How does a binder grip a mostly helical surface where charged side chains sit among alanines and glycines? Burying a charge costs it the company of water, while small residues offer little to hold on to. That is the problem posed by this site on a TetR family regulatory protein from Actinomycetes, and the binder here is a nanobody. The structures are models, so every effect on binding is a prediction and none is a measurement.

Target sequence: MATTRGSRRPTAEERRDQVLEVGISVFAEFGYHATKTADIAKRAGISQPYIYALFDDKKALFLACLQRSREQIRDAFAAAWTPRDTPEETLAVLGRTYRGLLGDTDARRLQMQGYAASADPEIREFMRRGFMEVSDMLRERTGADHATVARFMAAGNLLNLGAVLDLPSEYIDMVF

Starting nanobody: EVQLVESGGGLVQAGGSLRLSCVASGIGKLSKGMAWYRQPPGNERDWVATISYSKGFYADSVKGRFTVSRDNAKNTLYLQMNSLEPEDTATYYCWDVKRKIWGQGTLVTVSS

A model of the two together, with the target as the first chain:
């Protein structure tokens, strides 16, 4: 039977996207270990067994949420750069772009939850790989040396802390 | 292959609104990451907004006035522009982040 708005049922892909959006918020709030997939299912308006039709287990869902959030950062950075920017101009634009992402507090907090769960070797490796991918992308796209990119990454992580701790705006404004 | 086609530009009074559209022609689907840029007359192309899946990100100059969105069923990217100012006058381009292709552009002129 057709649903109301849109006159069709969501596809499995659309349901997966819905679960990931809700999952990001729930994992951001409670962390990997304390989150129950039943709570994600309830908030997403689906049954818990349906989550396991989409994801093998809670870890798979958590990593998919982290991956979704990471792709959003990469998309924002890729869109902000143009071929005519110098390395310095490109990093400045990317820094301003990243400041624009700080309003997505759930995504920033989820990132912290990923670091906090790094005692699990699989989560640790996933987080390590993602960190290095961003660093490599920045070096490749900007031409900046390793030290410059490392300082940019450090500044970005300080902005993450500022966002999740709700630090005063004047402190955050000093970073870039 | 895949071409991006913008539409919805035109002449509008300051304070007015416009909605731009960008569709992919041919067989391909829009990428999950899409962006809007604008090129004011005589100036370089500036970033306006990015959408990744359903999450929008905005340049400071347009926050609160512009909204980027997508309709996957129609394979269309949108830019809703409200409270337009003369400084918003530019040719607006969509950009497919993964494919690295530009659309043709659509002109928006905001008169004072």

Residues are numbered sequentially along each chain, without an antibody numbering scheme. All edits are to the binder.

## Trial 1: positions 55 and 57

Do K55→Y and F57→L, both in CDR2, favour or disfavour complex formation? The starting design has no reliable pose, so neither old residue has known partners.

They are predicted to favour it greatly, and the variant becomes the current lead. Y55 lies against target Q72, L101, G103 and D104 and hydrogen-bonds to the backbone of G100 and D104. L57 rests on target A76, G100 and L101. Glycines leave the backbone accessible, which plausibly suits a flat ring with a hydroxyl, but the two edits share the credit.

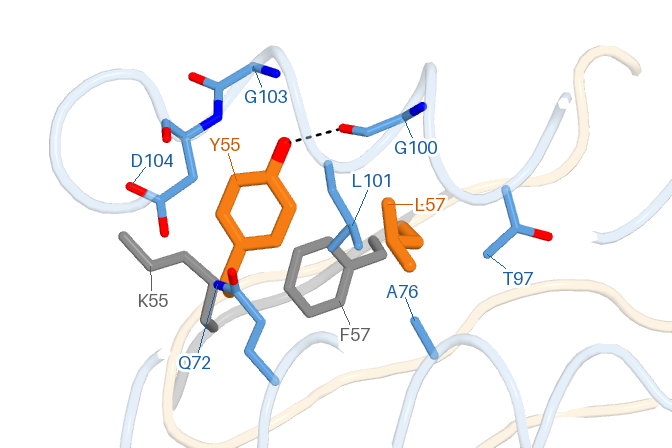
K55→Y and F57→L near target G100, L101, G103 and D104, with old side chains grey, new ones orange and target residues blue. These views use one predicted model apiece and draw its polar contacts as dashes; the discussion ignores those that don't recur across predictions.

## Trial 2: positions 32, 50 and 54

What do K32→N, T50→M and S54→Q do to the strength of the complex? K32 in CDR1 forms salt bridges with target E13 and D17. In CDR2, T50 touches target A79, and S54 grazes E21 and R68.

They strengthen it in the model, and all three are carried forward. N32 and Q54 make no lasting contact, whereas M50 spans target D75, A76 and A79. Binder W47 gains target A80, and binder Y55 leaves Q72. Methionine's reach may outweigh the lost salt bridges, though this trial cannot separate the edits.

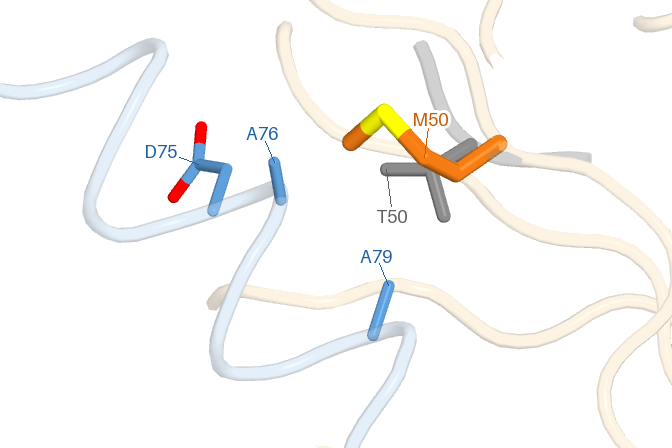
T50→M beside target D75, A76 and A79.

## Trial 3: positions 52 and 55

Would S52→G and Y55→H be expected to raise or lower binding? S52 in CDR2 sits against target Q72. Y55 covers target G100, L101, G103 and D104, with hydrogen bonds to the backbone there.

They would most likely lower it sharply, so the current lead stays. No dependable pose remains. Glycine removes a side chain and loosens the loop, while histidine is shorter than tyrosine, and either could be responsible.

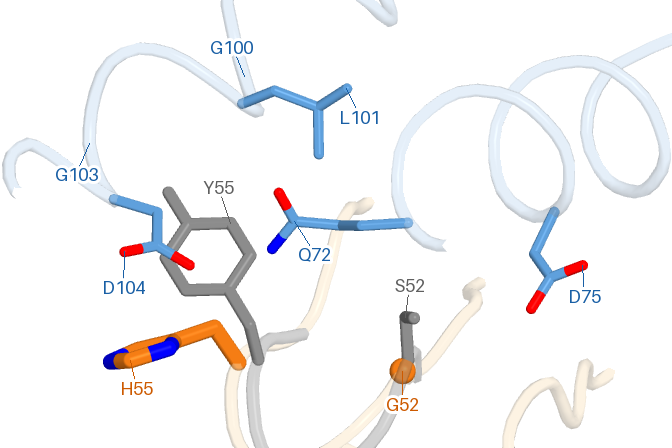
S52→G and Y55→H laid onto the earlier pose, near target Q72, D75, G100 and L101.

## Trial 4: position 50

How does M50→T affect binding? The methionine lies across target D75, A76 and A79.

It severely impairs predicted binding and is dropped. The model can no longer place the binder with confidence. This lone reversal shows that the current lead depends on M50, probably because a long, flexible, nonpolar chain can settle over alanines that a short, branched threonine covers poorly.

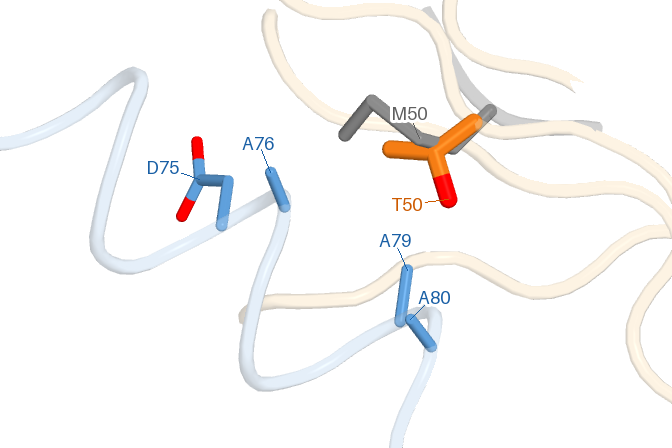
M50→T laid onto the earlier pose, beside target D75, A76, A79 and A80.

## Trial 5: position 98

Is complex formation favoured or disfavoured by K98→R? This CDR3 lysine has no persistent partner on the target.

It is favoured, by prediction, and R98 joins the current lead. The arginine forms salt bridges with target E71 and D75. Since both residues are positive, the gain likely comes from geometry: arginine's broad guanidinium group can engage acids one helical turn apart.

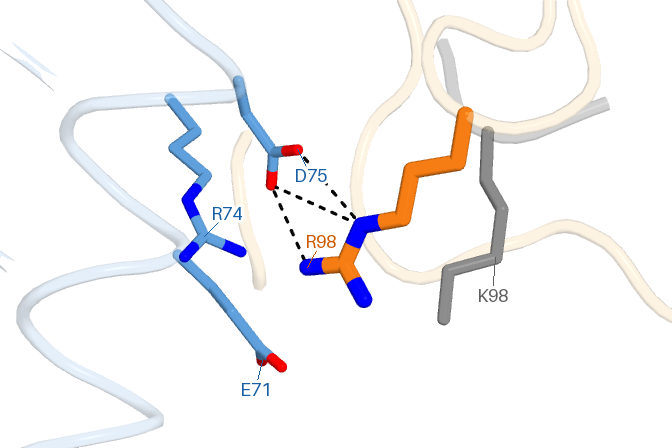
K98→R near target E71, R74 and D75.

## Trial 6: positions 55 and 98

What happens to the strength of the complex with Y55→F and R98→K? Y55 touches target L101, G103 and D104 and hydrogen-bonds to the G100 backbone, while R98 pairs with target E71 and D75.

The modelled complex weakens, and neither edit is kept. F55 preserves the packing without the hydrogen bond, and K98 loses the salt bridges. Undoing the arginine could explain the decline by itself, so the value of the tyrosine hydroxyl remains uncertain.

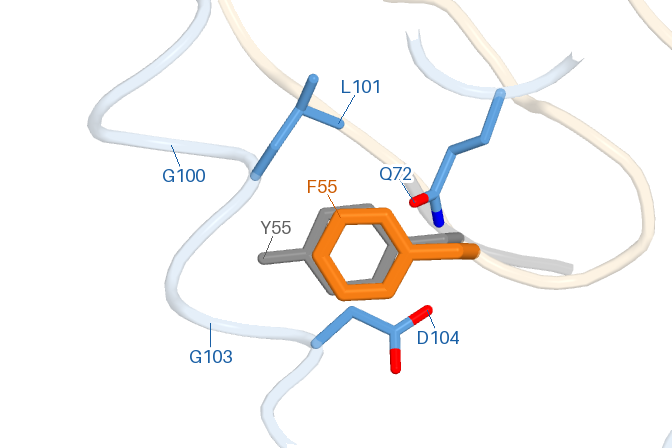
Y55→F near target G100, L101, G103 and D104.

## Trial 7: positions 33 and 50

Should G33→A with M50→T raise or lower binding, relative to the current lead? G33 in CDR1 just brushes target D75, and M50 covers D75, A76 and A79.

A steep drop is expected, and both edits are discarded. The variant has no convincing pose. Threonine at 50 has already had that effect alone, so little is learned about alanine at 33 except that it offers no rescue.

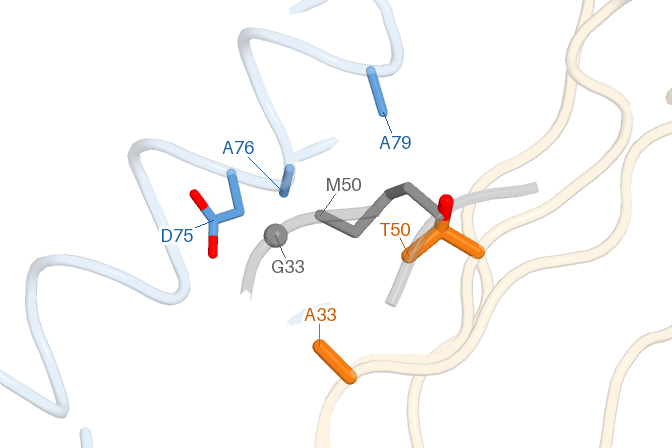
G33→A and M50→T near target D75, A76 and A79.

## Trial 8: positions 33 and 53

What do G33→P and Y53→F do to binding? G33 skims target D75, while Y53 in CDR2 leans on target R68 and hydrogen-bonds to E71.

They leave predicted binding about the same, and the current lead is retained. The pose shifts, however. P33 still skims target D75, and F53 meets target D17, L20, E21, I24 and R68, with no bond to E71. Binder K29 and L57 gain target E14 and A76 respectively, and binder D60 forms a salt bridge with target R96. In exchange, binder Y37 and M50 lose their hold on target A79, and binder S52 loses its hydrogen bond to D75. The gains and losses appear to cancel.

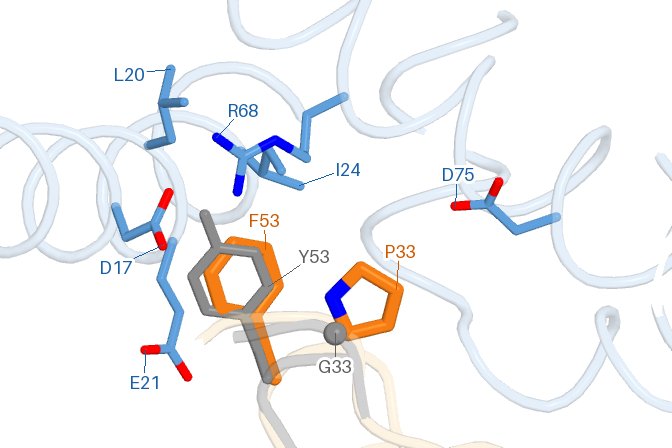
G33→P and Y53→F with the old binder laid onto the new pose, near target L20, I24, R68 and D75.

## Trial 9: positions 35, 55 and 97

Do A35→F, Y55→L and V97→T favour or disfavour the complex? A35 in CDR1 lightly touches target A79, Y55 occupies the patch around target G100, and V97 in CDR3 nestles against target D75, A78 and A79.

The prediction strongly disfavours it, and the edits are set aside. No trustworthy pose emerges. Added bulk at 35, a missing ring at 55 and a polar group at 97 are all possible causes.

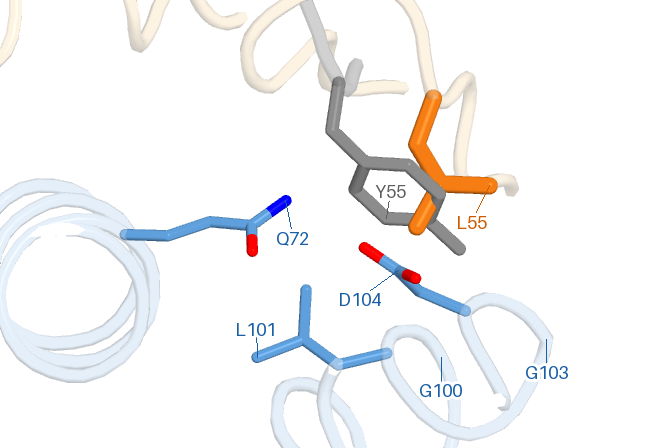
Y55→L near target G100, L101, G103 and D104.

## Trial 10: position 57

What does L57→I do to the strength of the complex? The leucine rests on target G100 and L101.

Nothing notable is predicted, and the current lead keeps leucine. I57 touches the same residues, suggesting that this spot accepts either branching pattern in a nonpolar side chain of this size.

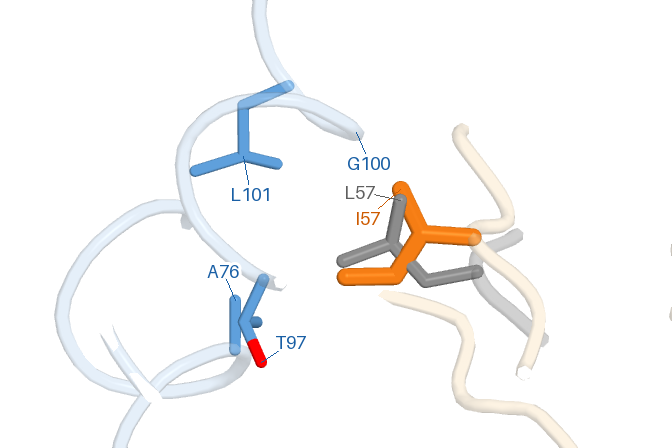
L57→I near target A76, T97, G100 and L101.

## Trial 11: position 57

Would L57→S be expected to raise or lower binding? Again the edit replaces the side chain lying on target G100 and L101.

It would most likely lower it greatly, so leucine stays. The binder has no secure pose. Serine is small and polar, and presumably cannot supply the hydrophobic cover that leucine and isoleucine both give.

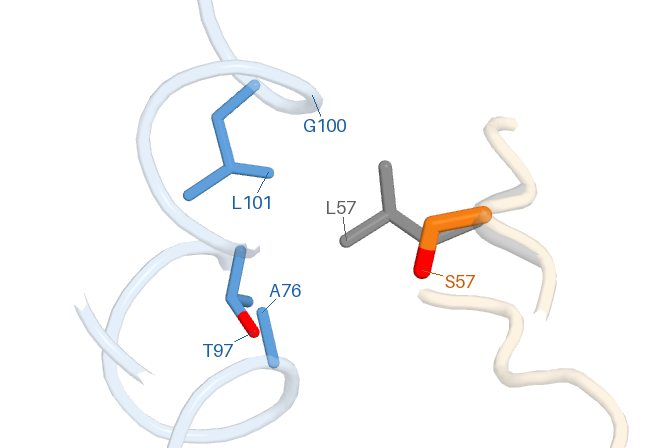
L57→S laid onto the earlier pose, near target A76, T97, G100 and L101.

## Trial 12: positions 55 and 97

How do Y55→D and V97→R affect binding? Y55 lies along target L101, G103 and D104 and bonds to the G100 backbone, while V97 touches target D75, A78 and A79.

They badly impair computed binding and are not kept. The model finds no firm placement. Aspartate may repel target D104, and arginine may be too long and charged for the alanine surface, but the effects cannot be separated.

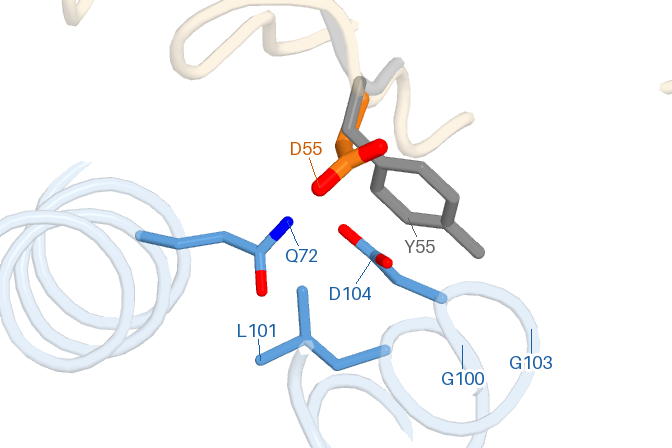
Y55→D laid onto the earlier pose, near target G100, L101, G103 and D104.

## Trial 13: position 97

Is complex formation favoured or disfavoured by V97→W? The valine fits against target D75, A78 and A79.

It is heavily disfavoured in the prediction, and valine remains. No reliable pose is found. Tryptophan is also hydrophobic, so size is the likely obstacle: its double ring may hold the binder away from the helix.

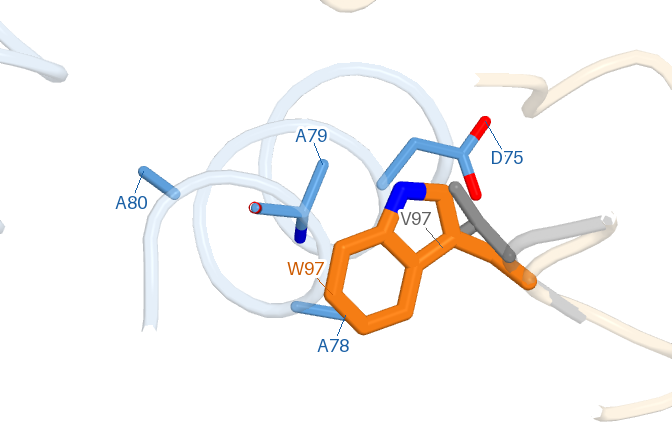
V97→W laid onto the earlier pose, beside target D75, A78, A79 and A80.

## Trial 14: positions 52 and 53

What do S52→T and Y53→S do to the strength of the complex? S52 touches target Q72 and D75 and hydrogen-bonds to the latter. Y53 contacts target R68 and hydrogen-bonds to E71.

They weaken the modelled complex greatly, and the current lead stands. The pose becomes uncertain. Both hydroxyls survive, so the extra methyl at 52 or the lost ring and reach at 53 may be to blame.

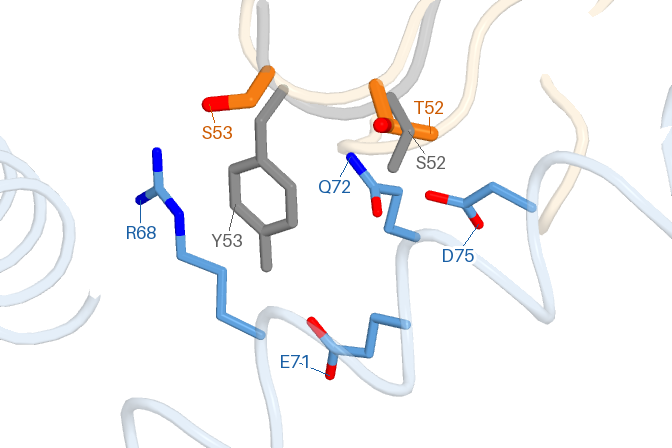
S52→T and Y53→S laid onto the earlier pose, near target R68, E71, Q72 and D75.

## Trial 15: positions 33, 52 and 57

Are G33→S, S52→R and L57→Y likely to raise or lower binding? G33 grazes target D75, S52 hydrogen-bonds to it and touches Q72, and L57 lies on target G100 and L101.

They are expected to lower it drastically, and none is carried forward. The variant cannot be posed with confidence. Every edit adds bulk, so crowding is plausible, though no single position can be blamed.

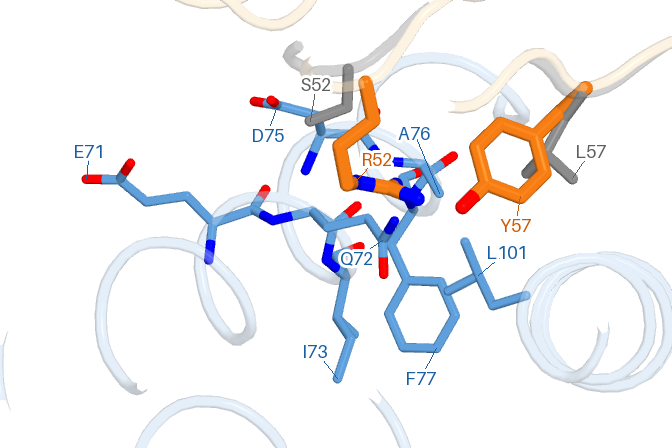
S52→R and L57→Y laid onto the earlier pose, near target Q72, D75, A76 and L101.

## The resulting design

The best design overall comes from trial 5 and carries K32→N, T50→M, S54→Q, K55→Y, F57→L and K98→R. It has a confidently modelled interface and is predicted to bind far better than the start.

Final nanobody: EVQLVESGGGLVQAGGSLRLSCVASGIGKLSNGMAWYRQPPGNERDWVAMISYQYGLYADSVKGRFTVSRDNAKNTLYLQMNSLEPEDTATYYCWDVRRKIWGQGTLVTVSS

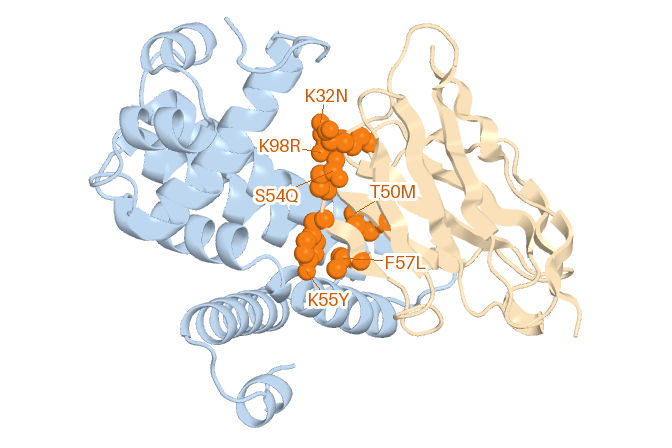
The whole final complex, with the target pale blue, the binder pale orange and side chains that differ from the start as orange spheres.

What does this target want from a binder? The predictions favour closely fitted nonpolar side chains on its small residues: methionine at binder position 50 over target A76 and A79, compact valine at 97 by A78 and A79, and leucine or isoleucine at 57 on G100 and L101. They also favour arginine over lysine at 98, facing target E71 and D75.

Hydroxyl-bearing binder residues complete the interface, with Y55 bonding to the target's G100 backbone, S52 to D75, Y53 to E71 and framework Y37 to the A79 backbone. Their individual worth is less certain, since none is tested alone. Still, every confidently posed variant has an aromatic ring at 53 and 55 and a serine at 52.

The clearest things to avoid, according to the predictions, are threonine at 50, serine at 57 and tryptophan at 97, each of which costs the binder its pose with no other edit.